# Shaping a nanobody against an insect chemosensory protein

The starting design is a 118-residue nanobody that sits across a helix and the adjoining loop of a chemosensory protein from Neoptera. Every structure and binding outcome described here comes from computational prediction, not measurement.

Target sequence: MKSLLILCLVIAAVWARPETYDTRYDDFDAETLVENVRLLKAYGHCFLGTGPCTPEGSDFKKTIPDALRTGCGKCTAKQRHLIRVVVQGFRSKTPDLWQQLVKKEDPNGQYKEIFTRFLNGSD

Starting nanobody: QVQLVESGGGLVQPGGSLRLSCAASGFTISKDLMIWVRQAPGKGPEWIAYILGGLISTRDDSTKGRFTISRDNAKNTLYLQMTSLKPEDTALYYCARGPSEDDDRLYRGPGTQVTVSS

A model of the two together, with the target as the first chain:
């Protein structure tokens, strides 16, 4: 039994449950972002690495690979909503940037099914 | 052609104030996403503030309300008012025109150096 390892993890994570992405920006106004195509494009370039990032954009960028790979497995309810709104904005208003993002993050379509299931889900 | 030229940087003591200017030519800043960005040695570029139409954002934990973005459309000039400057604010500050509906490129100026040191 690995009780010592479990004890160390419990002590270190007493109030870090459940494991989620950083919640600092959970109140981000995704609706305003996607309503303004110029701002949406600027965030797209942040995520692509071809433009500068806001502080919240930098945090979002860091979570993209794991969120894609797990179908937002560590997302809070607010984060699931934010991601669905932003992805819908990219797909509908800036489809060329969306395709570049997909090619950068999932060039082989390895996570397409799990992430699409997340996007189409409700909660 | 799009050009952005920053000015107003320099050496300033902690607690001081500076007003940075960004003179734009080749386009009209009133309709575009205009951004102030800083780059400190050893760090990536950081958005400080943006203005887009009636939208203004200076929400940045690193500045904590000390910086204000504005523009003068008649002079085609963007401004960054900086107050209560700290050594951590030392960086190259540049303005940028963000992507537009017809042009995905981000245009930036060469920047103006701000150094906060006693």
């Amino acid at each position: 039994m690995k009780s010592l390892l479990i004890l160390c993890l419990v002590i270190a994570a007493v109030w870090a449950r459940p494991e989620t992405y950083d919640t600092r920006y959970d109140d981000f106004d995704a609706e305003t972002l996607v309503e303004n195509v110029r701002l949406l494009k600027a965030y797209g370039h942040c995520f692509l690495g071809t433009g500068p990032c806001t502080p919240e954009g930098s945090d979002f960028k860091k979570t993209i690979p794991d969120a894609l790979r797990t179908g937002c497995g560590k997302c809070t309810a607010k984060q699931r909503h934010l991601i669905r709104v932003v992805v819908q904005g990219f797909r509908s208003k800036t489809p060329d940037l969306w395709q570049q993002l997909v090619k950068k993050e999932d060039p082989n379509g390895q996570y397409k099914e799990i992430f699409t299931r997340f996007l189409n889900g409700s909660d | 052609q799009v050009q952005l030229v920053e000015s107003g940087g320099g050496l300033v003591q902690p607690g001081g104030s500076l007003r940075l200017s960004c003179a734009a030519s080749g386009f009209t800043i009133s309709k575009d996403l205009m951004i102030w960005v800083r780059q400190a040695p050893g760090k990536g570029p950081e958005w400080i503030a943006y203005i887009l139409g009636g939208l203004i954002s200076t929400r940045d934990d690193s500045t904590k309300g000390r910086f204000t973005i504005s523009r003068d459309n008649a002079k085609n000039t963007l401004y960054l008012q900086m107050t209560s400057l700290k050594p951590e604010d030392t960086a190259l500050y540049y303005c940028a025109r963000g992507p537009s509906e017809d042009d995905d490129r981000l245009y930036r100026g060469p920047g103006t150096q701000v150094t906060v040191s006693s």

Numbering runs sequentially along each chain rather than following an antibody scheme.

The binder's CDR1 meets target Arg38, with Asp32 forming a salt bridge, while CDR2 lies against target Thr32, Asn36, Arg38 and Leu39. CDR3 gathers around target Lys41. The framework also takes part: its Trp47 rests on target Leu39, Ala42 and the loop from Pro52 to Thr54, sharing a main-chain hydrogen bond with Cys53.

Each candidate is compared with the parent sequence, meaning the best design so far.

## 1. Y50V + S100Y + D102F + D104G

The binder with Y50V + S100Y + D102F + D104G is predicted to fall far short of the parent sequence. In the parent, CDR2 Tyr50 touches target Leu39, while in CDR3 Ser100 and Asp104 engage target Lys41 and Asp102 only grazes it. The candidate has no reliable pose. Losing the Asp104 salt bridge may contribute, but the edits cannot be judged separately, and none is kept.

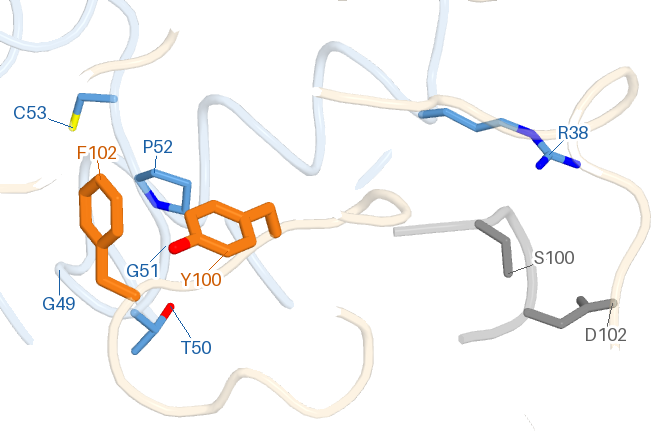
S100Y and D102F are overlaid on the earlier pose near target Arg38 and Gly49 to Cys53, with old side chains gray, new ones orange and target residues blue. Each close-up shows one of several predicted models, with close polar atoms joined by dashes; the description keeps to bonds found in a majority of the models.

## 2. D104L

With D104L, predicted binding deteriorates sharply. In CDR3, Asp104 lies against target Lys41, pairs with its charge and makes a backbone hydrogen bond to target His45. Leucine is similar in shape but nonpolar, and no convincing complex emerges. This suggests that the site favors a carboxylate, and Asp104 stays.

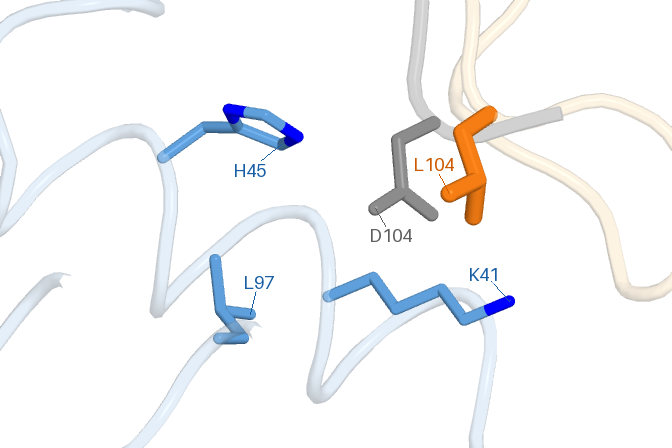
D104L is shown with target Lys41, His45 and Leu97.

## 3. K31Y + L55N + S100Y + D102Q

Following K31Y + L55N + S100Y + D102Q, the nanobody is expected to bind far less tightly. The edits span all three CDRs. Beforehand, binder Lys31 and Ser100 make backbone hydrogen bonds to target Arg38 and Lys41 respectively, binder Leu55 touches target Thr32, and binder Asp102 is peripheral. The candidate cannot be placed with confidence, so the cause is unresolved and the parent stands.

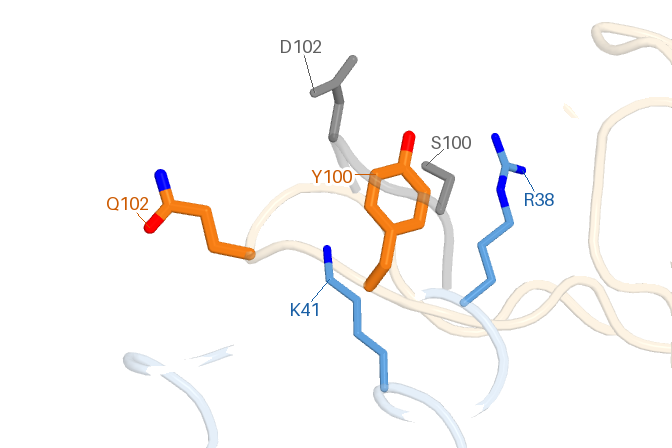
S100Y and D102Q are overlaid on the earlier pose beside target Arg38 and Lys41.

## 4. L33F + G53D + I56P + R105N

The L33F + G53D + I56P + R105N variant and the parent sequence are predicted to bind about equally. In CDR1, Phe33 keeps leucine's contacts with target Arg38 and Leu39 and also reaches Ala42. In CDR2, Asp53 gains a hydrogen bond to target Asn36, but binder Leu55 leaves target Thr32. Binder positions 56 and 105 make no lasting contact before or after. Gains and losses may cancel, and the parent is retained.

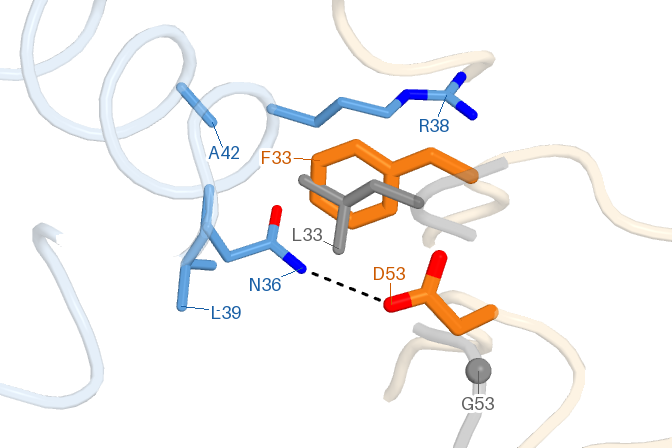
L33F and G53D are shown with target Asn36, Arg38, Leu39 and Ala42.

## 5. S57Y

The S57Y variant is predicted to bind the target better. Ser57 in CDR2 has no stable partner, whereas tyrosine lies against target Thr54 and Glu56 and hydrogen-bonds to Glu56. Its ring appears to span a gap that serine cannot, while carrying a hydroxyl suited to an acidic neighbor. S57Y joins the parent sequence.

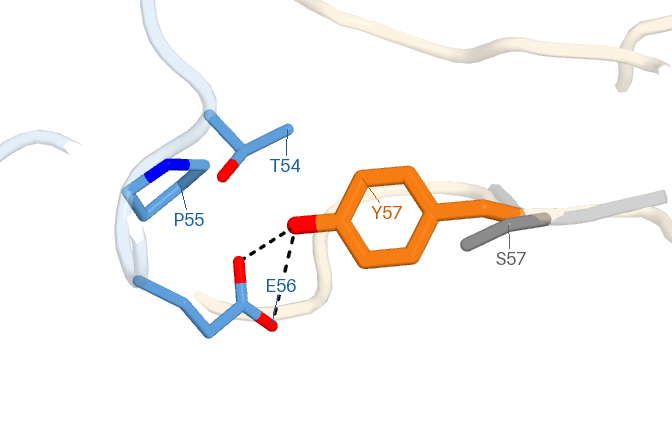
S57Y is shown with target Thr54, Pro55 and Glu56.

## 6. L33F + G54R + L55R + I56T

For L33F + G54R + L55R + I56T, the predicted outcome is a loss of affinity. Binder Phe33 again adds target Ala42. In CDR2, Arg55 preserves the contact with target Thr32, and binder positions 54 and 56 still lack steady partners. These contacts do not explain the decline. The edits are dropped.

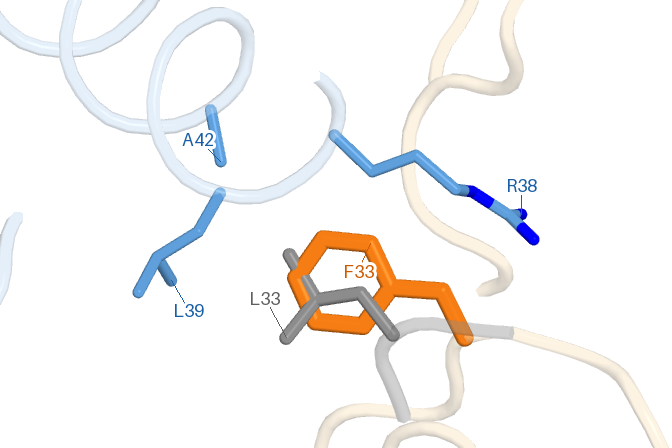
L33F is shown with target Arg38, Leu39 and Ala42.

## 7. S100T

The binder with S100T is predicted to outbind the parent sequence. Threonine keeps this CDR3 position's backbone hydrogen bond to target Lys41 and adds packing against target Arg38. Binder Glu101 now also rests on Arg38 and forms a salt bridge with it, and binder Lys31 regains the backbone hydrogen bond to Arg38 seen in the starting design. The extra methyl group may both fill space and steady the loop. S100T is carried forward.

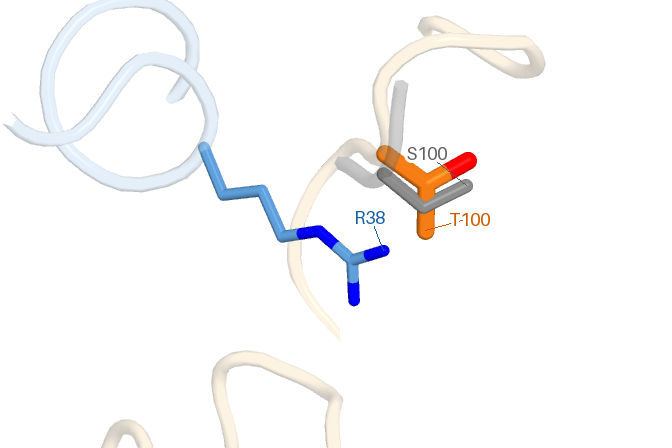
S100T is shown beside target Arg38.

## 8. K31D

With K31D, predicted binding holds roughly steady. An acid in CDR1 might seem a natural partner for target Arg38, but aspartate makes the same backbone hydrogen bond as lysine and adds no salt bridge. The contact appears indifferent to side-chain charge, and the parent keeps Lys31.

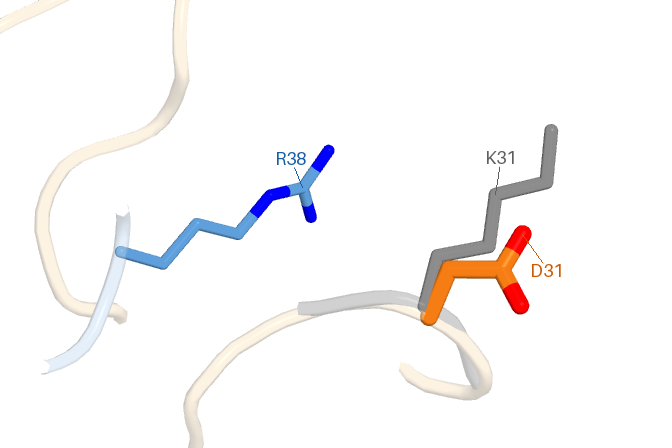
K31D is shown beside target Arg38.

## 9. P99G

Following P99G, the nanobody is expected to bind much less tightly. Pro99 in CDR3 sits against target Lys41 and Ala42, and with glycine there is no dependable pose. Proline supplies a nonpolar ring and restricts the backbone, while glycine does neither, so both packing and loop shape may suffer. Pro99 is retained.

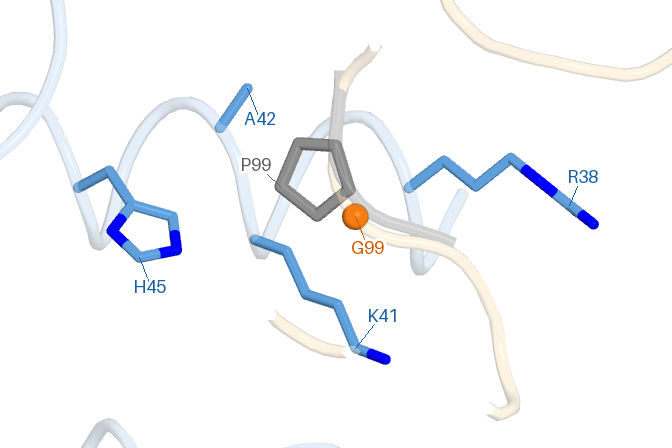
P99G is shown with target Arg38, Lys41, Ala42 and His45.

## 10. L55D

Set against the parent sequence, the L55D variant is predicted to bind far more weakly. This CDR2 position loses its hold on target Thr32. Binder Leu52 also parts from target Asn36, and binder Trp47 from target Ala42 and Pro52. Candidate 4 loses the Thr32 contact without a net penalty, so the wider disturbance, perhaps from placing a short charged group at a packing site, is the likelier cause. Leu55 stays.

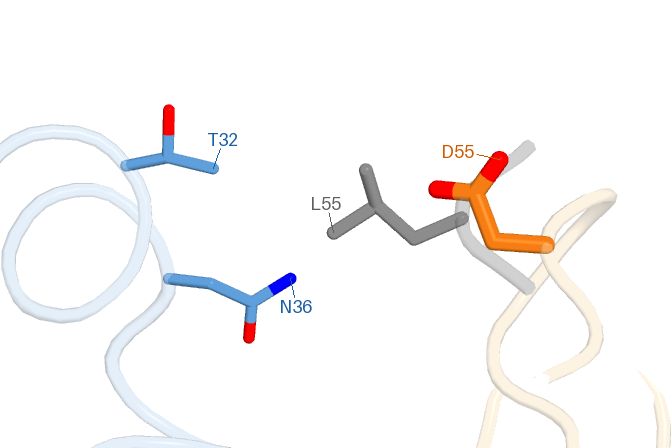
L55D is shown with target Thr32 and Asn36.

## 11. I29L + G54R + R105D + L106F

The I29L + G54R + R105D + L106F variant is computed to bind the target better. In CDR3, Leu106 touches only target Pro52, whereas Phe106 also reaches target Ala42, His45 and Gly51. A broad ring seems well suited to this surface between helix and loop. The edits at binder positions 29, 54 and 105, one in each CDR, neither make nor break a steady contact. Phe106 is therefore a plausible contributor, although no candidate isolates it. All four edits enter the parent sequence.

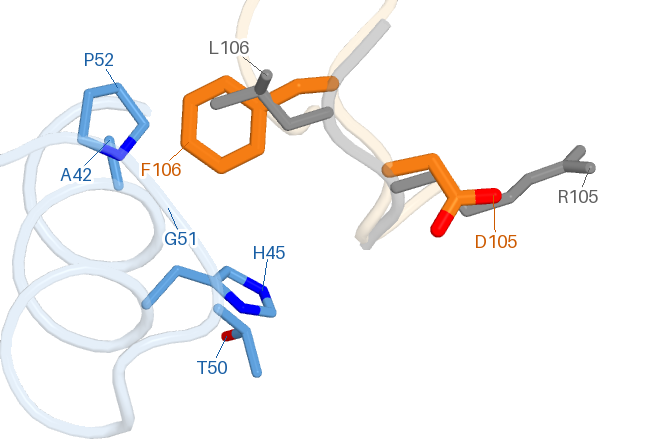
L106F and R105D are shown with target Ala42, His45, Thr50, Gly51 and Pro52.

## 12. I56P

For I56P, the prediction is a large loss of affinity. Neither residue at this CDR2 position holds the target, but its neighbors suffer: binder Leu55 loses its packing on target Thr32, and binder Tyr57 its packing on target Thr54 and Glu56. Proline probably bends the backbone that presents them. Candidate 4 tolerates the same edit, perhaps because it has no Tyr57 to displace or because its other edits compensate. Ile56 is kept.

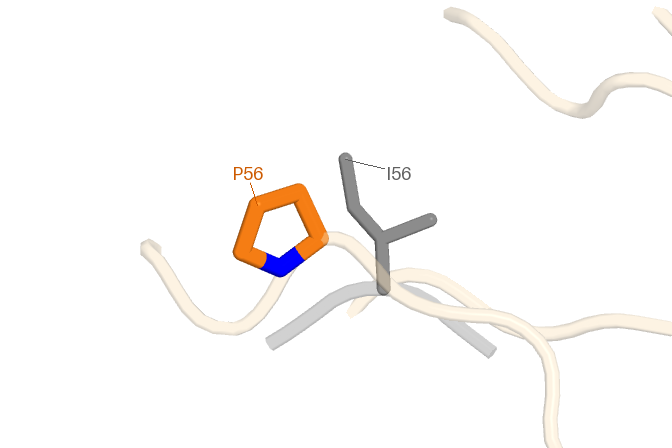
I56P is shown with no target residue close enough to be drawn.

## 13. L33F + P99G + T100S + F106D

The binder with L33F + P99G + T100S + F106D is predicted to underperform the parent sequence by a wide margin. Besides enlarging CDR1 Leu33, the edits replace CDR3 side chains that cover target Arg38, Lys41, Ala42, His45, Gly51 and Pro52. No trustworthy pose results. P99G is very damaging alone and may suffice here, so the cost of the others is unknown. The parent is unchanged.

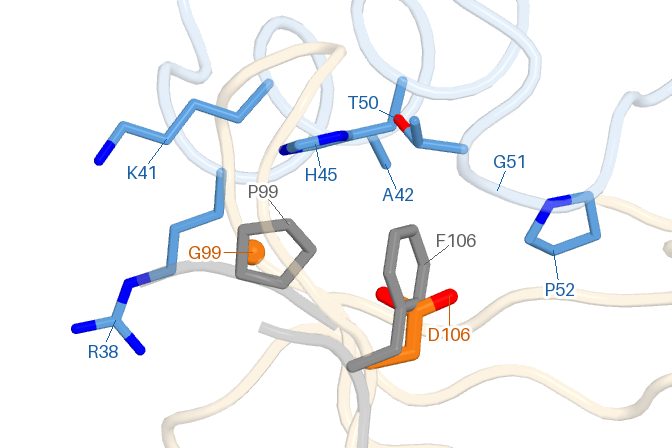
F106D and P99G are overlaid on the earlier pose near target Arg38, Lys41, Ala42, His45 and Pro52.

## 14. D104T

With D104T, modelled binding deteriorates. Threonine preserves this CDR3 position's backbone hydrogen bond to target His45 but cannot form the salt bridge with target Lys41. Binder Glu101 also slips off target Val37. Together with the larger loss for D104L, this suggests that a small polar residue replaces only part of what the acid provides. Asp104 stays.

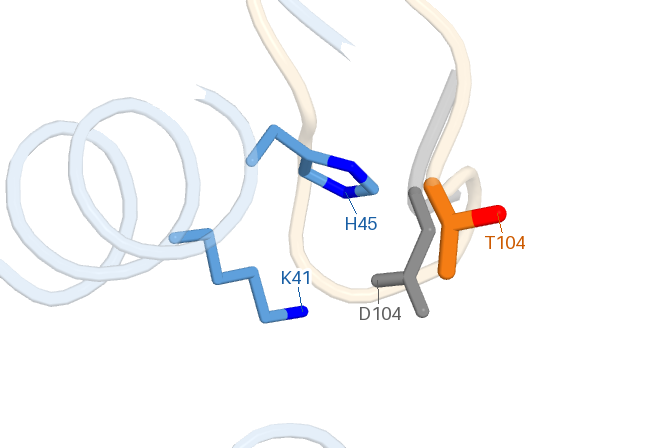
D104T is shown with target Lys41 and His45.

## 15. P99H

Following P99H, the nanobody is expected to bind far less tightly. Histidine still touches target Lys41 but trades target Ala42 for His45. Elsewhere in CDR3, Asp104 loses its salt bridge and exchanges its backbone hydrogen bond to His45 for a different hydrogen bond to that residue, while Phe106 loses target Ala42. Since glycine also fares poorly, proline's compact, rigid shape probably organizes this loop. The edit is discarded.

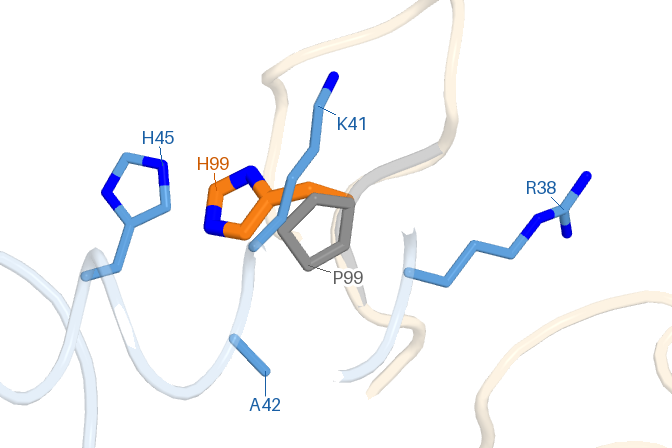
P99H is shown with target Arg38, Lys41, Ala42 and His45.

## 16. Y57F

Compared with the parent sequence, the Y57F variant is predicted to bind more weakly. The CDR2 ring still touches target Glu56 but loses the hydrogen bond to it and the packing on target Thr54. In the framework, binder Val37 loses target Pro52 and binder Trp47 loses target Tyr43. Only a hydroxyl has been removed, which suggests that it helps seat this side of the nanobody. Tyr57 is retained.

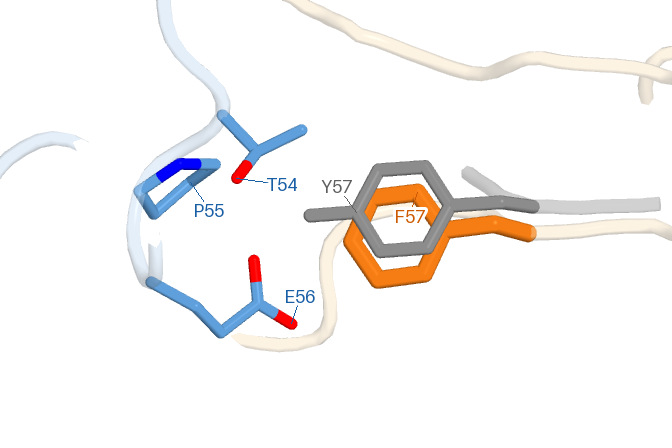
Y57F is shown with target Thr54, Pro55 and Glu56.

## The resulting design

Candidate 11 is the best overall, carrying I29L + G54R + S57Y + S100T + R105D + L106F. It is predicted to bind far better than the starting design, and its interface is modelled with confidence.

Final sequence: QVQLVESGGGLVQPGGSLRLSCAASGFTLSKDLMIWVRQAPGKGPEWIAYILGRLIYTRDDSTKGRFTISRDNAKNTLYLQMTSLKPEDTALYYCARGPTEDDDDFYRGPGTQVTVSS

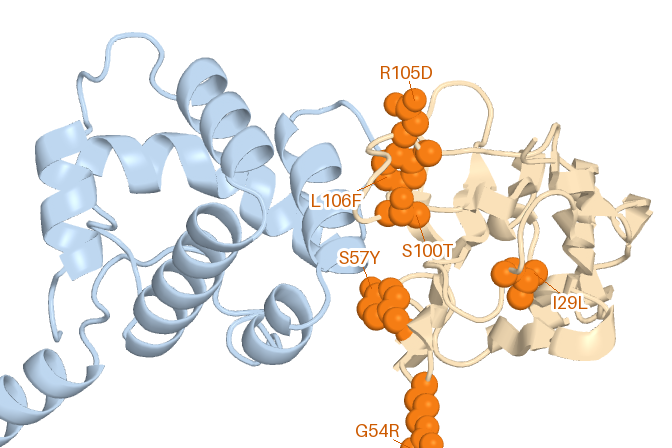
The whole final complex is shown with the target pale blue, the binder pale orange and the side chains that differ from the start as orange spheres.

## What this target wants from a binder

Along the target's basic helix, the predictions favor acidic partners: binder Asp32 and Glu101 for target Arg38, and binder Asp104 for target Lys41. Of these, only Asp104 is tested by substitution. The predictions also favor compact, conformationally restricted residues in CDR3, with proline at 99 and threonine at 100.

Toward the target's loop, they favor aromatic side chains. Binder Trp47, never edited, spans helix and loop. Binder Phe106 covers target Ala42, His45, Gly51 and Pro52, though its benefit is inferred from a combined edit. Binder position 57 does best with tyrosine, which offers target Glu56 both a ring and a hydroxyl.

The predictions argue against removing the charge at binder position 104, replacing Pro99 with glycine or histidine, exchanging Leu55 for aspartate, or placing proline at 56 beside Tyr57. They favor edits that extend the interface while leaving neighboring contacts in place.